# Nanobody variants against a bacterial NIPSNAP domain-containing protein

Target, a bacterial NIPSNAP domain-containing protein: MILVRDVFQLKFGKAKEAKALVKEVVAIQRKLGFASPRLLTDLTGPYYTFVMELTFQNLAEFEKALKEIMGNPEFGQWYQKMIPLVDSGRREVYTVVE

Starting nanobody, numbered sequentially along the chain: EVQLVESGGGVVQPGGSLRLSCAASGFTSDIYFMYWYRQAAGIERELIASIGIDGSSRYVDSVKGRFTISRDNSENTMYLQMNSLRAEDTGLYYCAAETFETLLGLFAANPYWGQGTLVTVSS

Predicted starting complex, target first:
Amino acid sequence: MILVRDVFQLKFGKAKEAKALVKEVVAIQRKLGFASPRLLTDLTGPYYTFVMELTFQNLAEFEKALKEIMGNPEFGQWYQKMIPLVDSGRREVYTVVE
Amino acid sequence: EVQLVESGGGVVQPGGSLRLSCAASGFTSDIYFMYWYRQAAGIERELIASIGIDGSSRYVDSVKGRFTISRDNSENTMYLQMNSLRAEDTGLYYCAAETFETLLGLFAANPYWGQGTLVTVSS
């Protein structure tokens, strides 16, 4: 089992708008049959940090899921809305220790 | 080697038109999103238009109705038709692209960049 963590730095003053858009992506992911992501914001550390976490059985299942969602028009529109709100981002992938 | 090469920049009078092109080469996977950014002197680079692989597009308010983004997926080329140009449109115009690989943990949210093409709108 793997954990995929996407960490985004939001542009200063854009957190409220970004949080409103998160409701859209959760609904899109649910329509496509994905589990709901864990959503986190910074309590400490760099301000304006937004985190999305999902688990998958393996990298092959993650790749399949990503291709499916990236091909979805509603997700594409959501992604384009988020672009001007994000300063930078990174993806971290972990093996879950059982 | 992956490359994005912008062309079509130049000097034009206010009210004029230009068509920018961005040719993508060396990419081995689909380009899911392509972008035009603009940078005026002393200002941070700003996103002005975006287009998805399905052709869906978005614009910032300052260019909406005047600029049209399009792409030819068979040629891996994106275009920006710029009409009713204003002095405020002067700047360096950059193409950017996102592929599947940029989303798999290689520079997520960090697209590939072109080198820019200069647009000058002056009387």

All structures and shifts in binding described here are computational predictions, unconfirmed by measurement.

## Leu103 to Phe

Changing Leu103 to Phe in the binder's CDR3 loop gives a better predicted binder, which becomes the current lead. Leucine only grazes target Arg91. Phenylalanine rests against target Leu66, Met70, Phe75 and Tyr79, and its backbone hydrogen-bonds to Arg91. Engaging this hydrophobic patch and securing the backbone probably outweigh binder Phe33's lost contact with Met70.

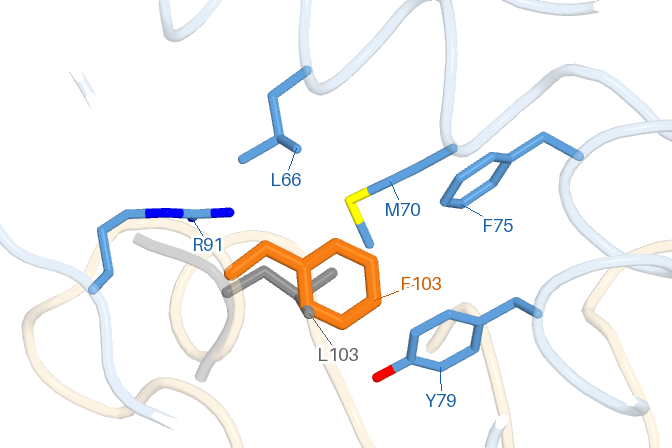
Leu103 to Phe, with the old side chain gray, the new one orange, and target Leu66, Met70, Phe75, Tyr79 and Arg91 blue. The close-ups each come from a single predicted structure, whose polar contacts are dashed; a bond that most other predictions lack is treated as absent in the text.

## Leu106 to Gly

Computed binding goes up with Leu106 to Gly in CDR3, and the change is kept. Leucine has no stable partner on the target, and glycine merely brushes target Arg91. However, neighboring binder Phe107 now reaches target Leu66, Met70 and Phe75, while binder Tyr35 and Phe100 leave target Ile83 and Met70, respectively. Glycine may give the loop the room or flexibility to seat Phe107.

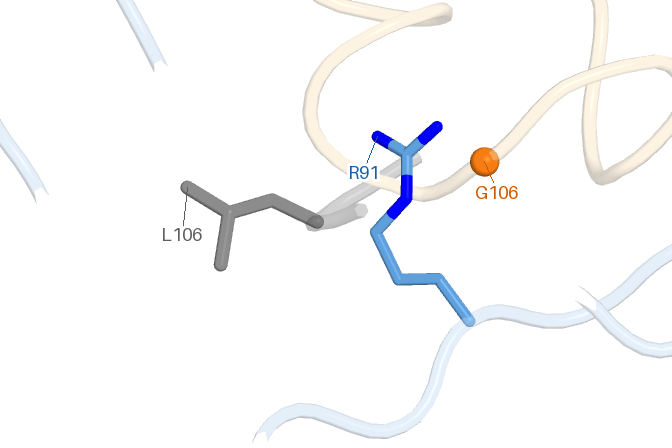
Leu106 to Gly near target Arg91, with the old binder superimposed on the new pose.

## Phe107 to His

Phe107 to His in CDR3 is predicted to weaken binding, so phenylalanine stays. Its ring lies among target Phe8, Leu66, Met70, Phe75 and Tyr79, whereas histidine makes no lasting contact. Binder Ala108 also loses its backbone hydrogen bonds, and new contacts elsewhere do not compensate. The smaller, more polar ring probably suits this hydrophobic site poorly.

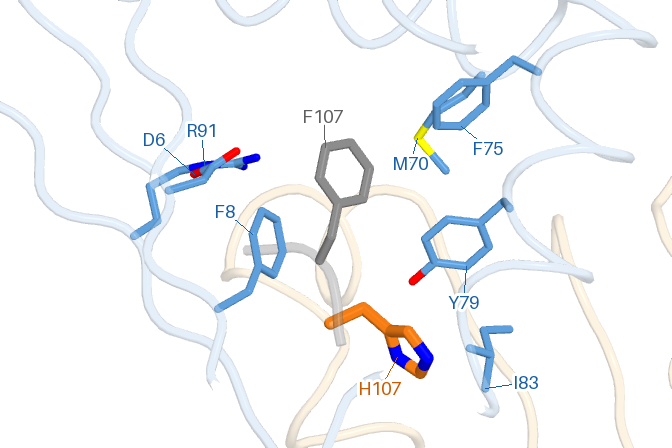
Phe107 to His among target residues including Phe8, Met70, Phe75 and Tyr79.

## Ser56 to Leu

The CDR2 variant Ser56 to Leu ranks about level with the current lead and is not adopted. Serine's side-chain hydrogen bond to target Gln80 disappears, although the backbone bond survives. Leucine instead leans on target Gln77, and binder Phe103 leaves target Leu66. The gain and losses may roughly cancel.

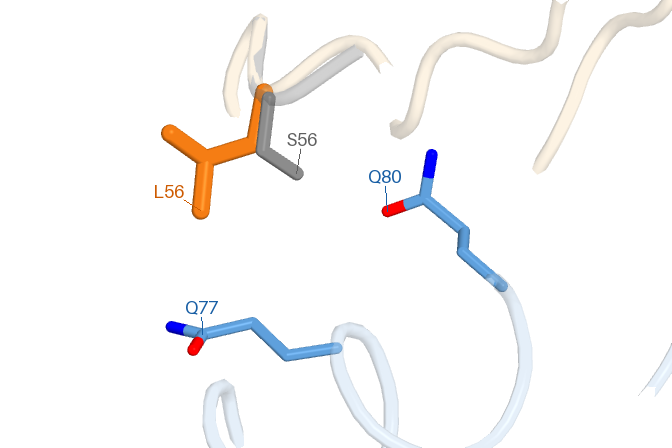
Ser56 to Leu beside target Gln77 and Gln80.

## Phe103 to Ile

Predicted binding hardly moves with Phe103 to Ile in CDR3, so the current lead stands. Isoleucine gives up target Tyr79 but retains Leu66, Met70 and the backbone hydrogen bond to Arg91. An aromatic ring appears unnecessary here.

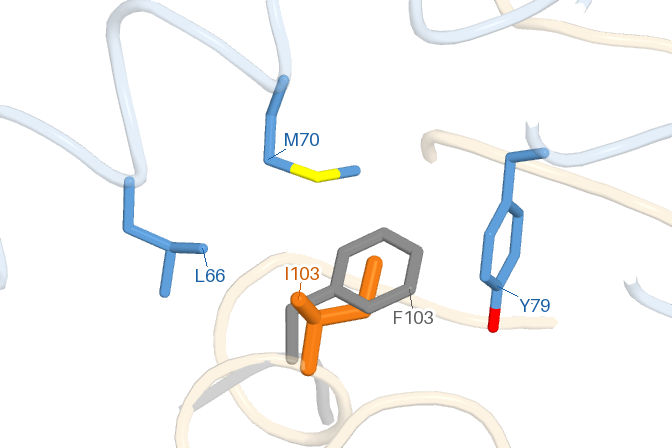
Phe103 to Ile with target Leu66, Met70 and Tyr79.

## Ser50 to Tyr

Ser50 to Tyr in CDR2 ranks far lower and is discarded. Serine sits against target Gln80 and hydrogen-bonds to it. With tyrosine, the binder cannot be placed reliably, so its contacts are unknown. A plausible explanation is that the bulky ring crowds a spot suited to a short polar side chain.

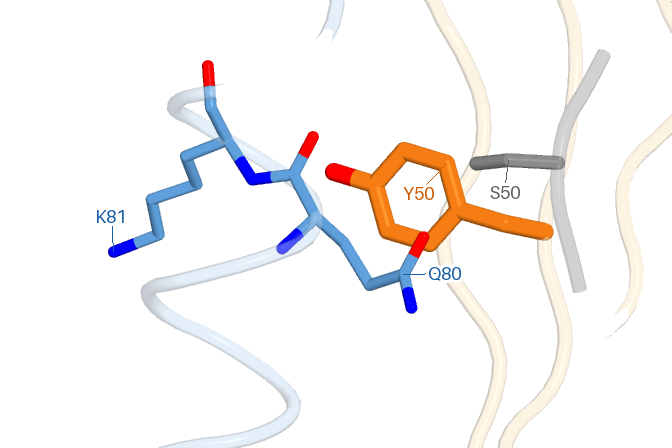
Ser50 to Tyr with target Gln80 and Lys81.

## Arg58 to Tyr

Changing Arg58 to Tyr in CDR2 yields a poorer predicted binder, and arginine is retained. Both side chains lie against target Gln80 and Lys81, so the local contacts do not explain the difference. Binder Phe107 loses target Met70, but that need not be the cause.

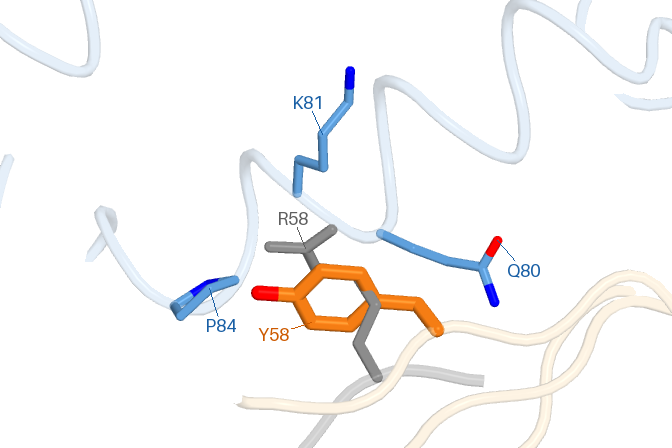
Arg58 to Tyr near target Gln80, Lys81 and Pro84.

## Gly105 to Asp

Gly105 to Asp in CDR3 leaves computed binding about the same and is not carried forward. Glycine skims target Arg91, and aspartate only skims Arg90 and Arg91. Opposite charges can attract, but no salt bridge is evident here.

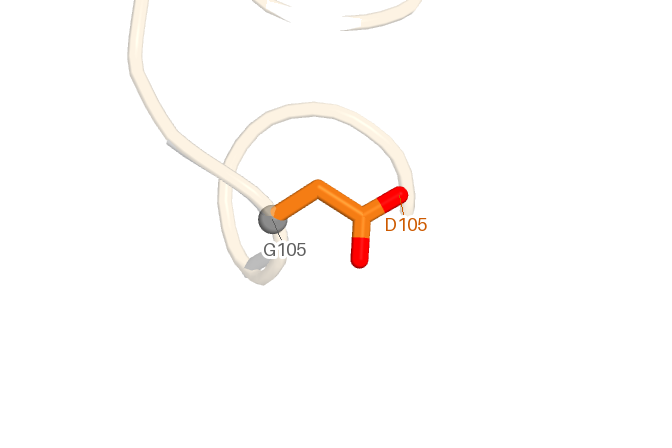
Gly105 to Asp, with no target residue close enough to draw.

## Phe103 to Val

With Phe103 to Val in CDR3, the ranking is essentially unchanged, and phenylalanine stays. Valine loses target Leu66 and Tyr79 but keeps Met70 and the backbone hydrogen bond to Arg91. These retained interactions, which the starting leucine lacks, may matter more than side-chain size.

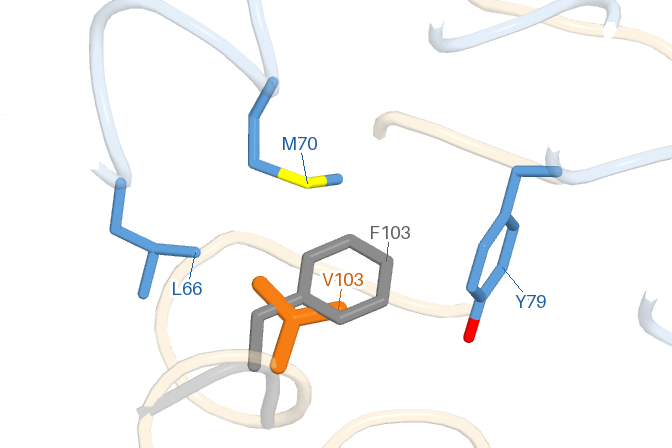
Phe103 to Val with target Leu66, Met70 and Tyr79.

## Glu98 to Leu

Computed binding goes down sharply with Glu98 to Leu in CDR3, and the change is rejected. Glutamate both touches and hydrogen-bonds to target Tyr79, while the leucine variant yields no trustworthy model of the complex. Leucine's side chain cannot accept a hydrogen bond, which suggests that this polar link is an important anchor.

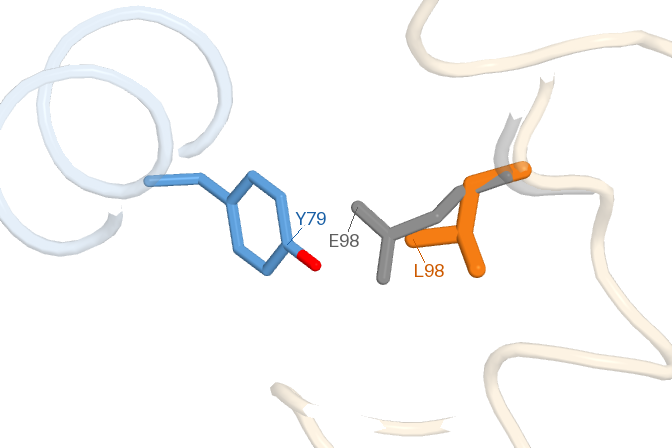
Glu98 to Leu beside target Tyr79.

## Gly105 to Glu

Gly105 to Glu in CDR3 is neither a better nor a poorer predicted binder, so glycine remains. Despite reaching farther than aspartate, glutamate makes only glancing contact with target Arg91, as glycine does. Binder framework residue Leu47 picks up target Ile83 without evident benefit.

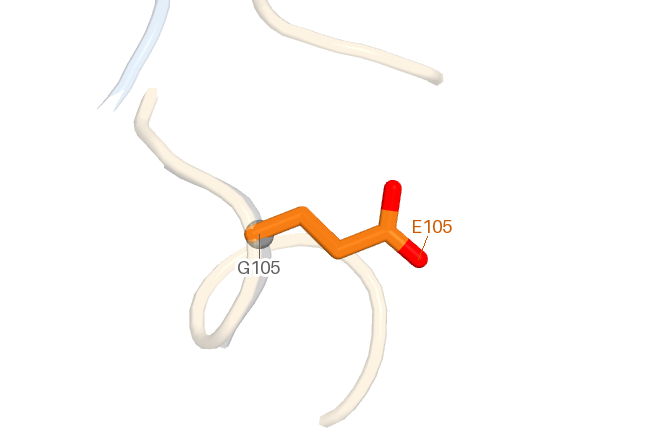
Gly105 to Glu, with no target residue near enough to show.

## Gly105 to Leu

The variant Gly105 to Leu ranks alongside the current lead and is set aside. The faint CDR3 contact with target Arg91 becomes a hydrogen bond between backbones, while binder Phe107 loses target Met70. Neither acidic nor hydrophobic side chains seem to find a useful partner from position 105.

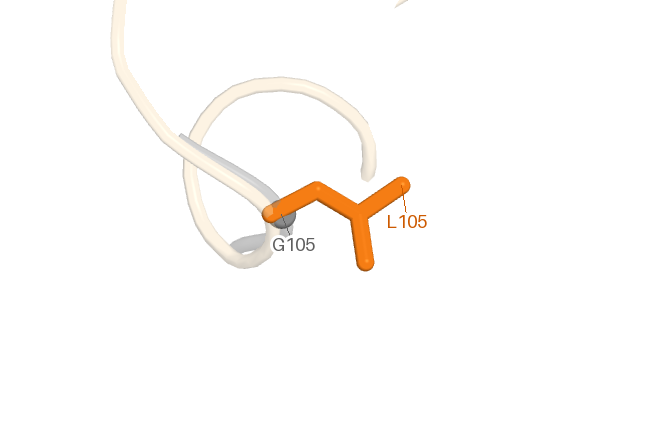
Gly105 to Leu, with no target residue within drawing distance.

## Ile51 to Val

Trimming Ile51 to Val in CDR2 has little effect on predicted binding, and isoleucine stays. Either residue only just reaches target Gln80, so the deleted methyl group probably contributes little to the interface.

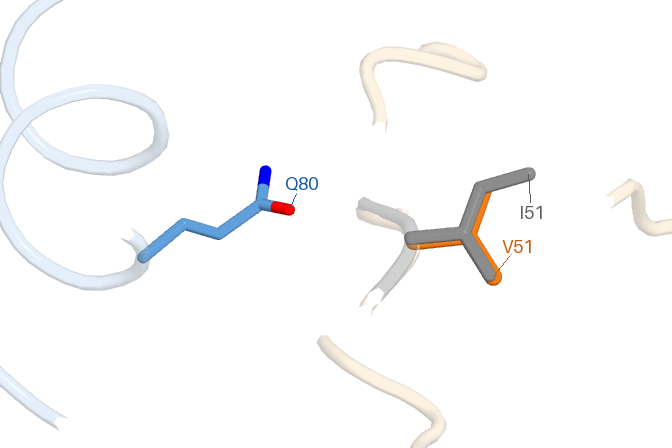
Ile51 to Val near target Gln80.

## Gly52 to Tyr

Gly52 to Tyr in CDR2 is predicted to strengthen binding, and this variant becomes the current lead. Glycine scarcely meets target Gln80. Tyrosine lies against target Pro73 and Gly76 and hydrogen-bonds to the backbone of Met70 and Asn72. It probably suits this spot because its ring covers the helix surface while its hydroxyl reaches exposed backbone groups.

Elsewhere, binder Phe33 gains target Phe75, and target Met70 exchanges contact with binder Phe107 for Phe100.

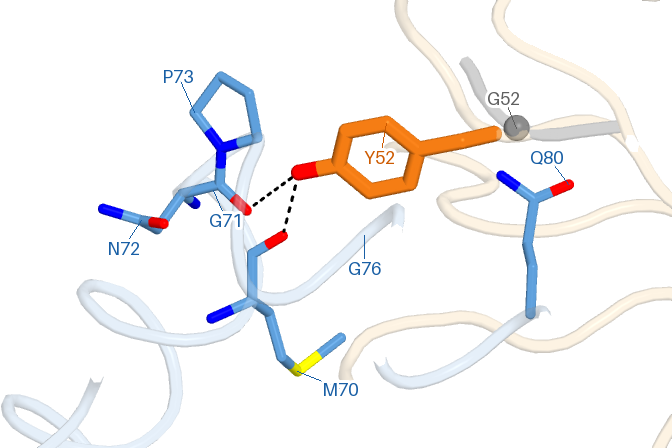
Gly52 to Tyr with target Met70, Gly71, Asn72, Pro73, Gly76 and Gln80.

## Ala108 to Arg

Computed binding holds steady with Ala108 to Arg in CDR3, which is not kept. Alanine's backbone hydrogen-bonds to target Tyr79 and to the backbone of Gly89. Arginine loses these bonds but settles against target Ile83, as does binder Leu47. The new packing may offset the loss.

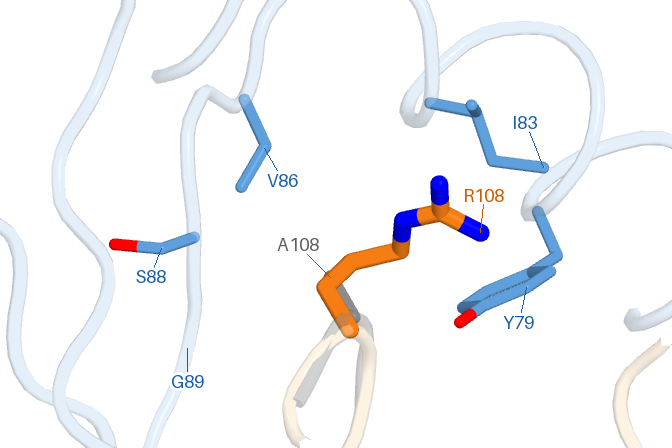
Ala108 to Arg with target Tyr79, Ile83, Val86, Ser88 and Gly89.

## Phe33 to Tyr

Phe33 to Tyr in CDR1 ranks lower, so the current lead is unchanged. Both rings contact target Gly76, Tyr79 and Gln80, but tyrosine loses Phe75. Its added hydroxyl may be hard to accommodate near that nonpolar side chain.

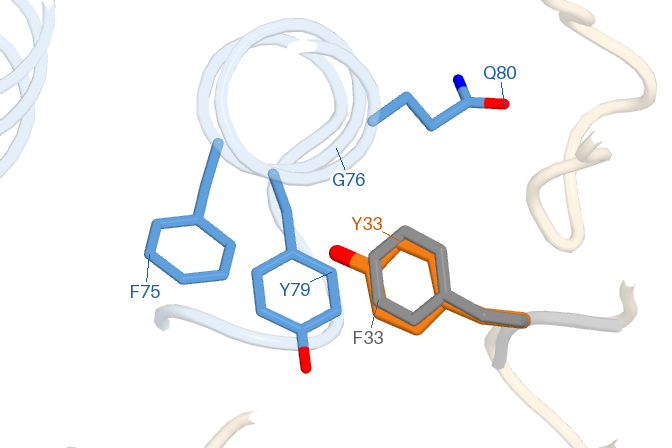
Phe33 to Tyr with target Phe75, Gly76, Tyr79 and Gln80.

## Phe103 to Met

Changing Phe103 to Met in CDR3 gives a comparable predicted binder and is not adopted. Methionine trades target Leu66 for Phe75 while keeping Met70, Tyr79 and the backbone hydrogen bond to Arg91. As with isoleucine and valine, preserving the Met70 and Arg91 interactions appears sufficient.

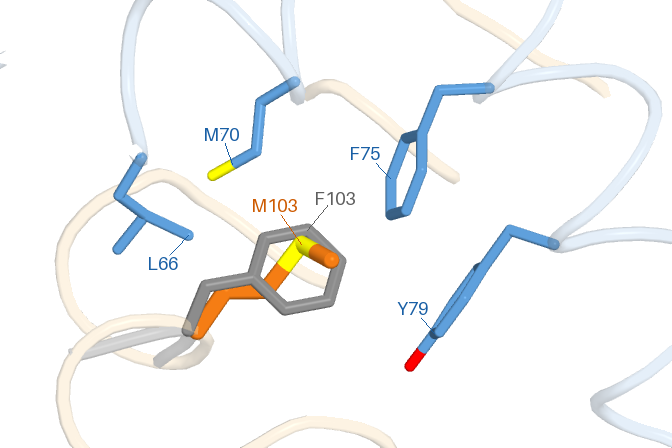
Phe103 to Met with target Leu66, Met70, Phe75 and Tyr79.

## Gly52 to Tyr, Leu103 to Phe and Leu106 to Gly together

The best design overall carries these three changes. It ranks far higher than the starting nanobody, and its interface is predicted with confidence.

Final sequence: EVQLVESGGGVVQPGGSLRLSCAASGFTSDIYFMYWYRQAAGIERELIASIYIDGSSRYVDSVKGRFTISRDNSENTMYLQMNSLRAEDTGLYYCAAETFETFLGGFAANPYWGQGTLVTVSS

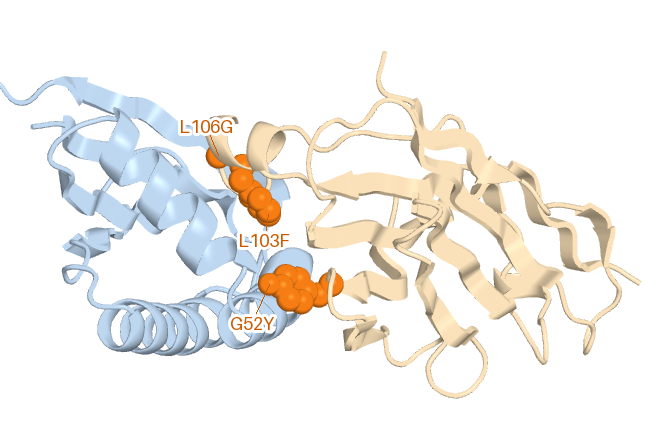
The final complex, with the target pale blue, the binder pale orange, and side chains that differ from the start as orange spheres.

## What this target wants from a binder

The predictions favor hydrophobic coverage of the helical patch formed by target Leu66, Met70, Phe75 and Tyr79. In the binder, phenylalanine is preferred over histidine at 107 and over tyrosine at 33. Glycine at 106 is favored over leucine, apparently because it helps seat Phe107. With Gly106 present, position 103 accepts Phe, Ile, Val or Met, although Leu ranks below Phe in the starting loop. Binder Tyr32, Phe100 and Leu104 also touch this patch, but no variant tests them.

Around that core, the predictions favor binder Glu98 hydrogen-bonding to target Tyr79, a small polar Ser50 against target Gln80, Tyr52 reaching the target backbone at Met70 and Asn72, and arginine over tyrosine at 58. Binder positions 51, 56, 105 and 108 tolerate the changes tried without predicted gain.

The changes the predictions disfavor most are a bulky ring at 50 and a nonpolar replacement for Glu98, followed by more polar rings at 33 and 107 and tyrosine at 58.